Shaping a nanobody against a COX assembly mitochondrial protein

How does a binder grip helices on which oily side chains lie among charged and polar ones? It must cover the nonpolar patches while offering partners to any polar groups it takes out of water. That is the problem at this site on the COX assembly mitochondrial protein from Wallemia.

Target sequence, possibly one domain of the protein: MRILSRREDEEIVKQHKQLGLQHCHHLVQQFAECTTNRTISVLWACRKPHKELNSCLAQFNSEEALDAAKEEYLKKRDF

Starting nanobody (VHH): QVQLVESGGGLVQAGGSLRLSCAASGRTYSINTMGWFRRAPGKEREFVATIILQLGRTFYTDSVKGRFTISRDHAKNTVSLQMNSLRPEDTAVYYCAAGTSFLGFGLEEDYDYWGQGTRVTVSA

The predicted pose of the binder on its target:
């Protein structure tokens, strides 16, 4: 059964990923600070901030999280 | 579930330019990072450039910084690598990579999907 338009699908994904950045903003700042003025040393010096930020954002950016966001939208739209 | 297709490789003289493209298809909404690696004859595959799609942040290996530019096409999950001031040591097979990890760096383990590669040959 087709439920979302292409435009609705794209907008939900965009908005949900943006919520992830807001929720994880302190970790984004930590990562940005670690990578500033670094090149090759980013590969080892920033691994911990990288892992922490990636884990935080996975709650929003994973396929499962995005699919759940679409289902929630459909419930509200259809009633 | 994601397929990556590279294009744009070829033969070019030293000092010349090439632009590589990589188009992603399939379940692309879960892709958060895309990048380029290369394998020169007789060497291991090495990191070239990456872009974190939501942040627009880019990272380059030192030997290409200032000469290569990674960018994304706003309309689709397509990335390009503009390679300027090419040198014979840039001769390699270039691979596009994509990851569901938000923060792909220069480690191959950060990427879940790989293209088949496109050959770039830079003649002296």
């Amino acid at each position: 059964m087709r439920i979302l338009s292409r435009r609705e699908d794209e907008e939900i994904v965009k908005q949900h990923k943006q919520l992830g950045l807001q929720h994880c903003h302190h970790l984004v700042q930590q990562f940005a600070e670690c990578t500033t003025n670094r090149t090759i040393s980013v590969l080892w010096a920033c691994r911990k901030p990288h892992k922490e930020l990636n884990s935080c954002l996975a709650q929003f950016n994973s396929e499962e999280a995005l699919d759940a966001a679409k289902e929630e939208y459909l419930k509200k739209r259809d009633f | 579930q994601v397929q990556l297709v590279e294009s744009g490789g070829g033969l070019v003289q030293a000092g010349g330019s090439l632009r590589l493209s990589c188009a992603a298809s399939g379940r692309t909404y879960s892709i958060n990072t895309m990048g380029w690696f290369r394998r020169a004859p007789g060497k291991e595959r090495e990191f070239v450039a990456t872009i974190i799609l939501q942040l627009g942040r880019t990272f380059y290996t030192d030997s290409v910084k200032g000469r290569f530019t990674i960018s994304r096409d706003h309309a689709k999950n397509t990335v390009s690598l503009q390679m300027n001031s090419l040198r014979p040591e840039d001769t390699a097979v270039y691979y596009c990579a994509a990851g569901t990890s938000f923060l792909g760096f220069g480690l191959e383990e950060d990427y879940d999907y790989w293209g088949q590669g496109t050959r770039v040959t830079v003649s002296a």

All structures and binding effects here come from computer prediction, not from experiment. Residues are numbered sequentially along each chain, without an antibody numbering scheme. Each mutant makes replacements in the running best, initially the starting nanobody, whose binding loops are CDR1, CDR2 and CDR3.

1. What does S30→D do in CDR1? Prediction: affinity falls, and the starting design stays. Serine rests against target E63, whereas the mutant cannot be placed reliably. Repulsion between neighbouring carboxylates is a plausible cause.

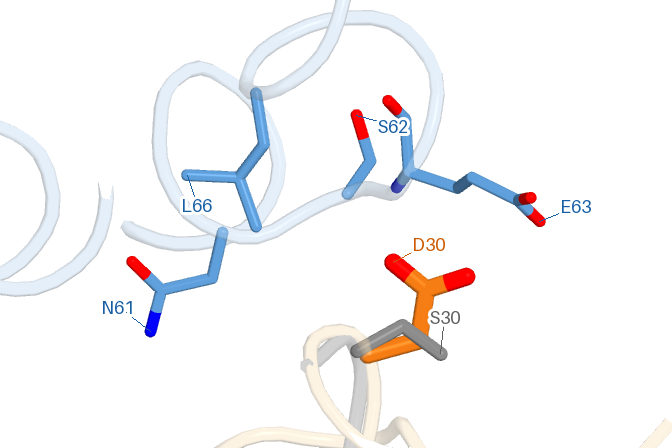
S30→D laid onto the earlier pose, with the old side chain gray, the new one orange, and target N61, S62, E63 and L66 blue. The close-ups each come from a single predicted structure, whose polar contacts are dashed; the text follows the consensus of the predictions, so the two can differ.

2. How does Q54→L fare in CDR2? Prediction: affinity holds about level, and the running best is unchanged. Leucine keeps glutamine's packing against target K17 and L21 and also reaches target L57. CDR1 meanwhile loses contacts with target E63 and D67, perhaps cancelling any benefit.

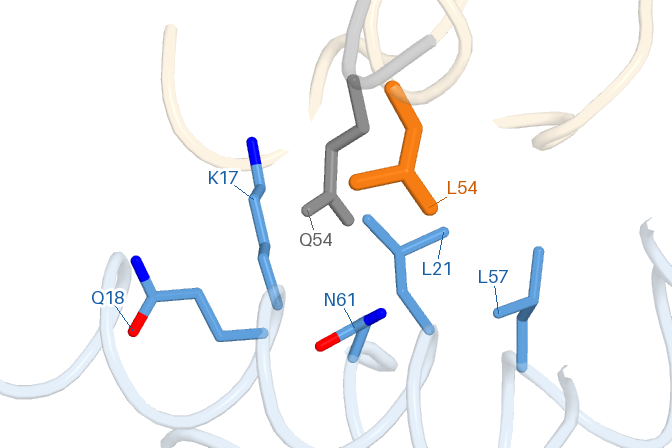
Q54→L beside target K17, L21 and L57.

3. What follows from L103→I in CDR3? Prediction: affinity rises, making this the running best. Leucine lies against target F31, H50 and L53, with a backbone hydrogen bond to H50. Isoleucine, which branches nearer the backbone, only grazes H50, and binder S101 loses its bond to target N54. These contacts do not explain the gain.

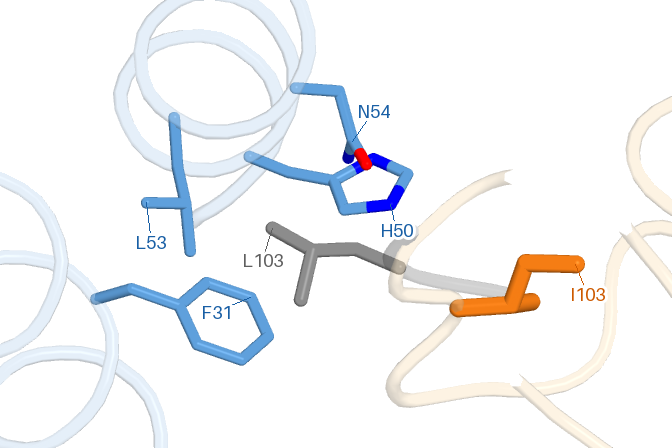
L103→I among target F31, H50, L53 and N54.

4. What about Y29→W in CDR1 with I103→L in CDR3? Prediction: affinity falls, so neither is kept. Tyrosine hydrogen-bonds to target E63 and D67 and packs against them, V13 and L66. Tryptophan, lacking the hydroxyl, retains only target V13 and a backbone bond to target K17. Leucine regains its bond to target H50 but undoes the previous improvement, so both replacements may contribute.

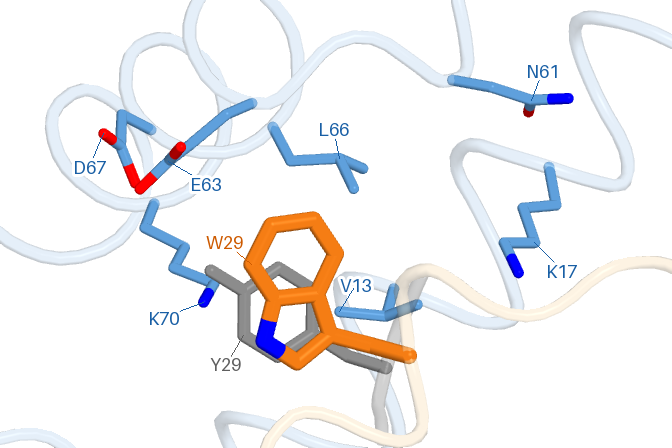
Y29→W with target V13, K17, E63, L66 and D67.

5. How do I31→R in CDR1 and L107→M in CDR3 work together? Prediction: affinity falls, and the pair is dropped. Binder I31 makes a backbone bond to target K17, while binder L107 brushes target R47. The mutant has no dependable pose, leaving the cause open.

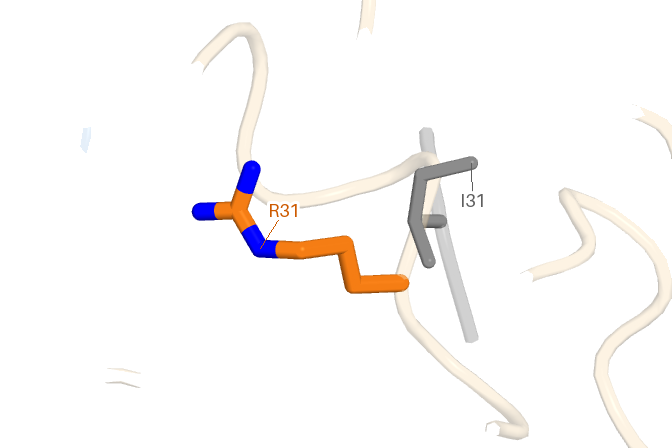
I31→R, with no target residue near enough to draw.

6. What does Q54→L do now that the binder carries I103? Prediction: affinity falls, and glutamine stays. Its packing against target K17 and L21 gives way to an uncertain pose. Comparison with mutant 2 suggests that a replacement's effect can depend on another loop.

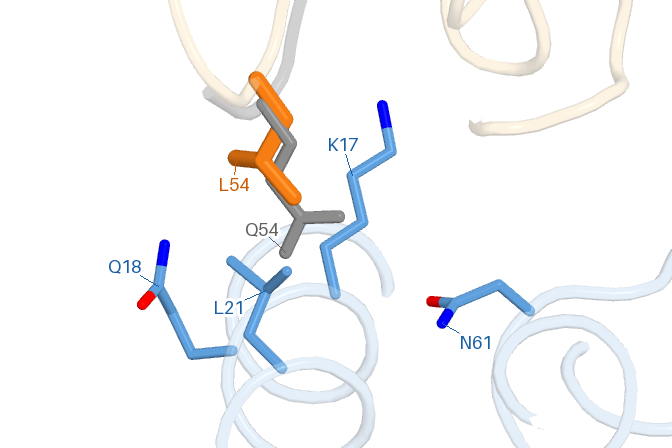
Q54→L near target K17, Q18, L21 and N61.

7. What comes of F59→I in CDR2 with F105→Q in CDR3? Prediction: a fall in affinity, so both rings remain. Binder F59 covers target F31 and T35, and binder F105 covers target V42, L43 and H50. The mutant's placement is unreliable. Shrinking one side chain and making the other polar may leave this largely nonpolar patch poorly covered.

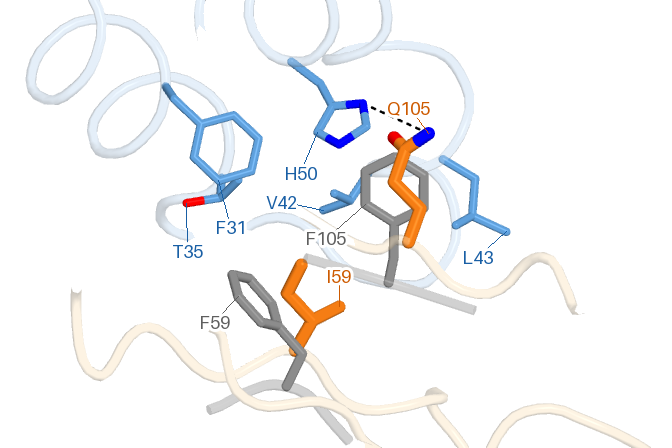
F105→Q and F59→I with target F31, T35, V42, L43 and H50.

8. And Q54→L paired with F105→M? Prediction: affinity is about unchanged, and neither is adopted. Leucine meets target K17 and L21 as glutamine does. Flexible, nonpolar methionine keeps target L43 and H50 and trades V42 for F31. Since Q54→L alone is unfavorable in this background, methionine may be compensating.

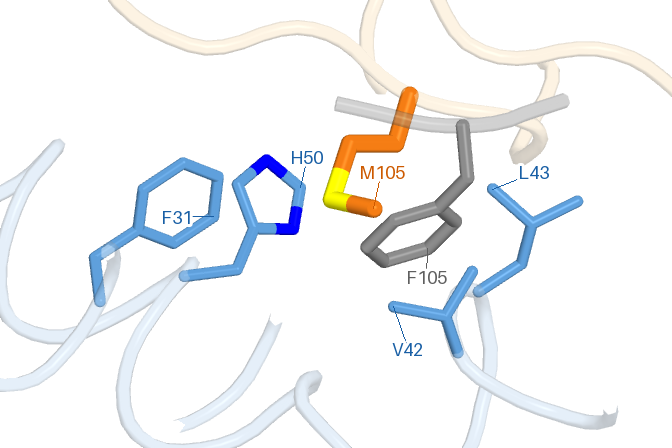
F105→M beside target F31, V42, L43 and H50.

9. What happens with S30→K in CDR1 and I103→Y in CDR3? Prediction: affinity falls sharply, and both are discarded. Serine sits against target E63 and isoleucine lightly touches target H50, but no trustworthy pose emerges for the mutant. Lysine could in principle pair with the glutamate, yet either larger side chain might crowd the interface.

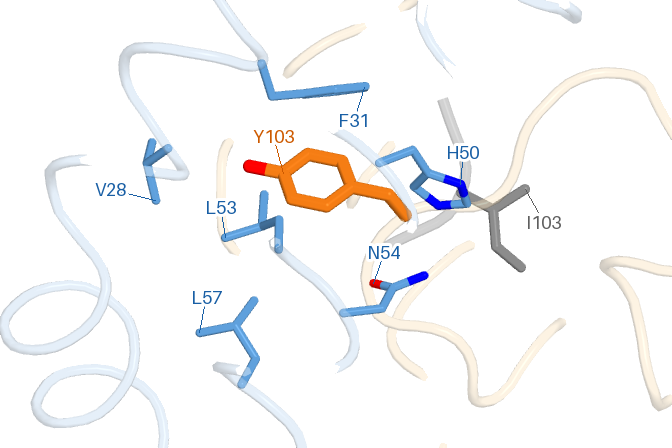
I103→Y among target F31, H50, L53 and N54.

10. Where do Y29→F in CDR1 and L55→K in CDR2 lead? Prediction: affinity falls steeply, leaving the running best in place. Phenylalanine lacks the hydroxyl that lets tyrosine bond to target E63 and D67, and lysine puts a charge where leucine skims target V28. Either could be costly, and the pose is too uncertain to tell.

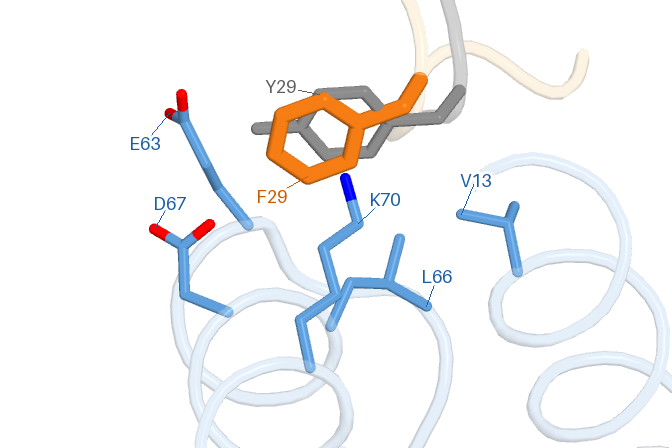
Y29→F with target V13, E63, L66 and D67.

11. How does CDR3 respond to F105→L with D110→E? Prediction: affinity rises, and both enter the running best. Leucine keeps target L43 and H50, exchanges V42 for F31, and adds a backbone bond to target R47. Aspartate only grazes target H50, whereas the longer glutamate forms a salt bridge with R47. Engaging that arginine may help, though neither replacement is tested alone.

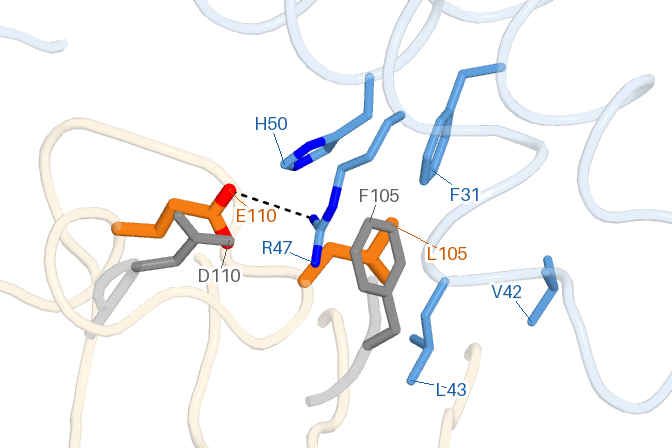
F105→L and D110→E with target F31, L43, R47 and H50.

12. What is the effect of R57→L in CDR2? Prediction: affinity barely moves, so arginine is retained. It hydrogen-bonds to target T35 and the backbone of target A32, while leucine leans on target F31 instead. Nonpolar packing seems to substitute about evenly for the polar bonds.

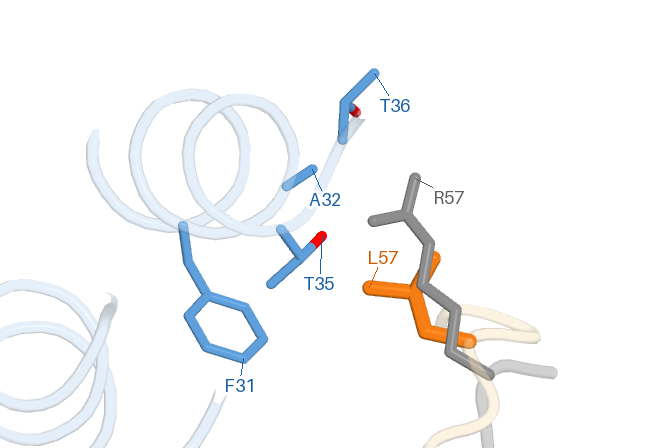
R57→L near target F31, A32, T35 and T36.

13. What does R27→M change in CDR1? Prediction: affinity falls, and the mutant is set aside. Arginine forms a salt bridge with target D9, but methionine finds no lasting partner. The positive charge probably matters, since a long neutral chain does not stand in for it.

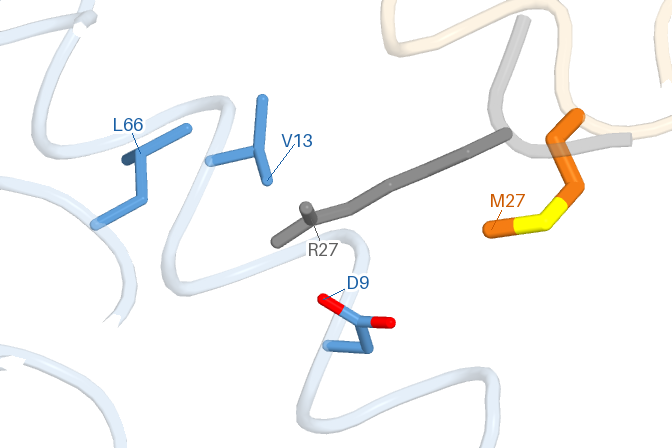
R27→M beside target D9, V13 and L66.

14. What if R27→S accompanies L107→I? Prediction: a large fall in affinity, and neither is carried forward. Serine loses the bridge to target D9. In CDR3, leucine's packing against target R47 becomes isoleucine's faint contact with target L43. The lost charge echoes mutant 13, and the CDR3 change may add to the cost.

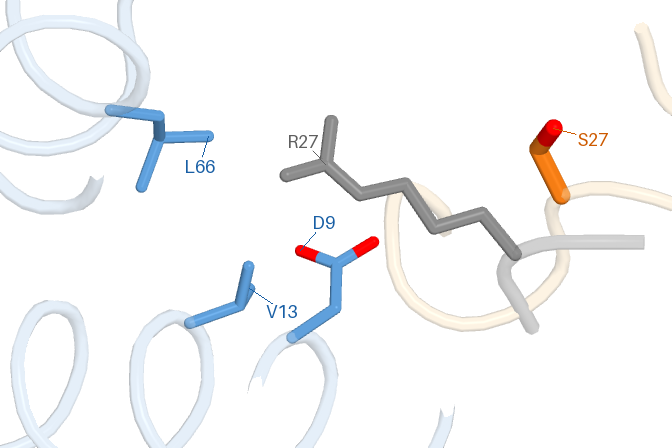
R27→S beside target D9, V13 and L66.

15. How do F102→A and G106→Y fare in CDR3? Prediction: affinity rises, giving a new running best. Phenylalanine rests on target N54, whereas alanine makes a backbone bond to it and touches target L57. Glycine has no stable contact, but tyrosine spreads over target T39, I40 and L43 and bonds to the T39 backbone. Added coverage and an easier fit may both help, though their shares are unknown.

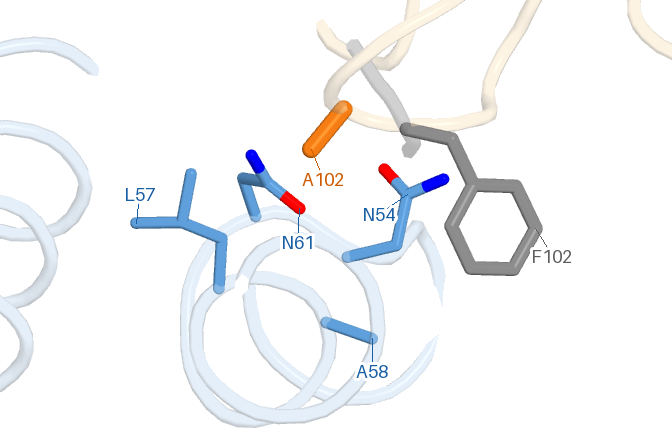
F102→A with target N54, L57, A58 and N61.

16. What results from N32→Y in CDR1 and R57→I in CDR2? Prediction: affinity falls sharply, and the running best stands. Asparagine bonds to target K17 and the N61 backbone; tyrosine still bonds to N61 and reaches target L21, but loses the K17 bond. Isoleucine swaps arginine's bond to target T35 for packing against A32. The pose shifts, perhaps under tyrosine's bulk, taking binder R27 from target E63 toward the like charge of target K70.

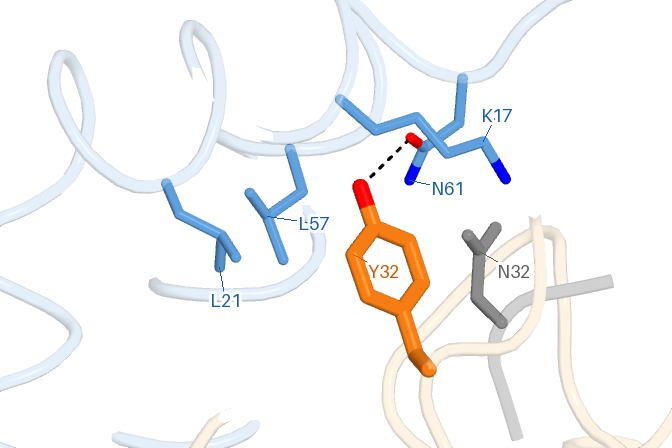
N32→Y among target K17, L21, L57 and N61.

17. What about Y29→L together with N32→Y? Prediction: affinity falls a long way, so both are rejected. Leucine meets target E10 and K14, giving up tyrosine's bonds to target K17, E63 and D67. Binder Y32 packs more widely than asparagine, yet the pose moves and binder R27 again approaches target K70. Both shifted mutants share N32→Y, making it a suspect without proving it responsible.

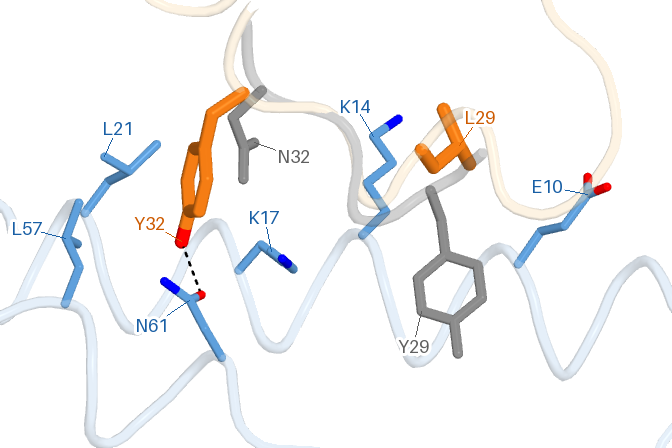
Y29→L and N32→Y, the old binder laid onto the new pose, with target E10, K14, K17, L21 and N61.

18. How does Y29→R combine with L55→M? Prediction: affinity falls, and neither is retained. Arginine turns tyrosine's hydrogen bonds with target E63 and D67 into salt bridges, and methionine sits more fully than leucine on target L21 and V28. These apparent gains do not explain the result, but lost bonds from binder N32 and A102 to target N61 and N54, respectively, might.

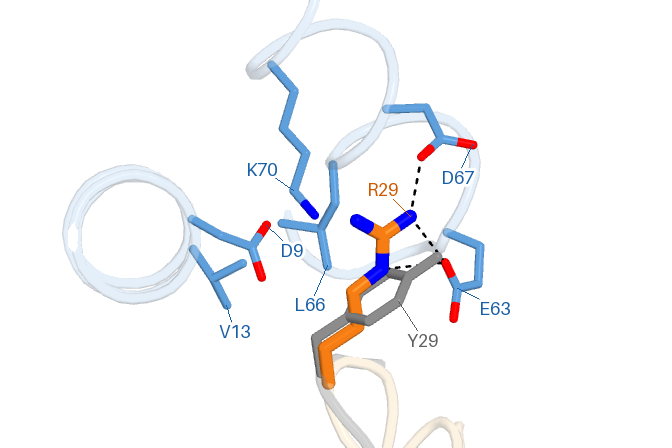
Y29→R with target V13, E63, L66 and D67.

19. What do R27→E and Y29→R do within CDR1? Prediction: affinity falls, and the running best is kept. Glutamate puts a negative charge beside target E63, where arginine had a salt bridge. Binder R29 bridges target D9, E63 and D67, but loses tyrosine's packing against target L66 and nears target K70. Repulsion may outweigh the new pairings.

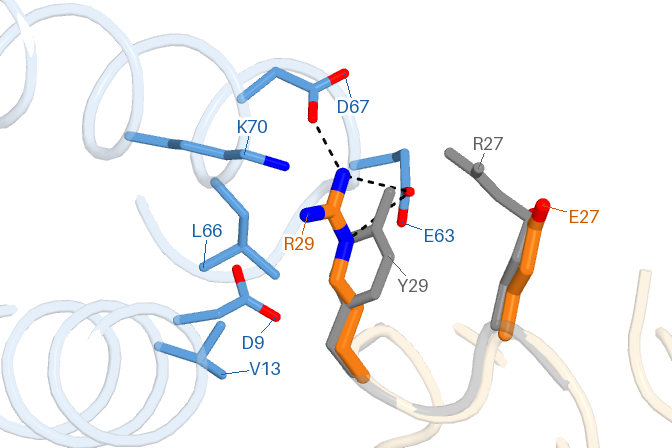
Y29→R and R27→E with target D9, E63, D67 and K70.

The overall best is mutant 15, carrying F102→A, L103→I, F105→L, G106→Y and D110→E, all in CDR3. Its predicted affinity is far above that of the start, and its interface is modelled with moderate confidence.

Final nanobody: QVQLVESGGGLVQAGGSLRLSCAASGRTYSINTMGWFRRAPGKEREFVATIILQLGRTFYTDSVKGRFTISRDHAKNTVSLQMNSLRPEDTAVYYCAAGTSAIGLYLEEEYDYWGQGTRVTVSA

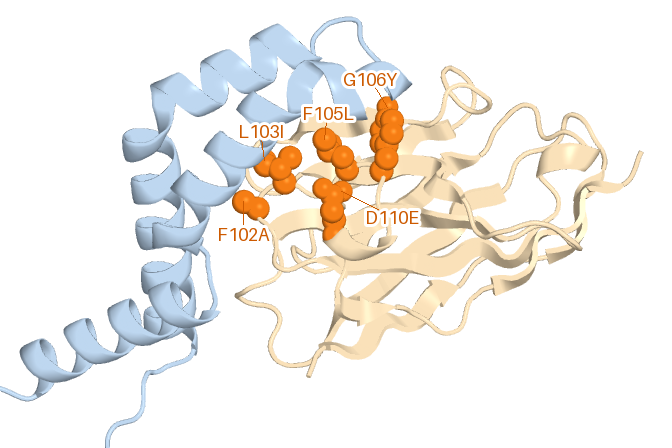
The whole final complex, target pale blue and binder pale orange, with side chains that differ from the start as orange spheres.

What does this target want from a binder? In CDR1, the predictions favor a positive R27 facing target acids, a small neutral S30, and a compact polar N32 bonding to target K17 and N61. They also favor Y29, which combines packing against target V13 and L66 with hydrogen bonds to target E63 and D67. In CDR2, nonpolar I52 and F59 cover target F31, while leucine offers no advantage at binder position 54 or 57.

In CDR3, the favored combination has a small A102, aliphatic I103 and L105 against target F31 and H50, and an aromatic Y106 across target T39, I40 and L43. Binder E110 accompanies them, although its salt bridge is not among the final contacts. The predictions argue against removing the charge at binder position 27 or placing acids beside target E63. Less certainly, because these changes come only in pairs, they also discourage replacing binder Y29 or enlarging binder N32.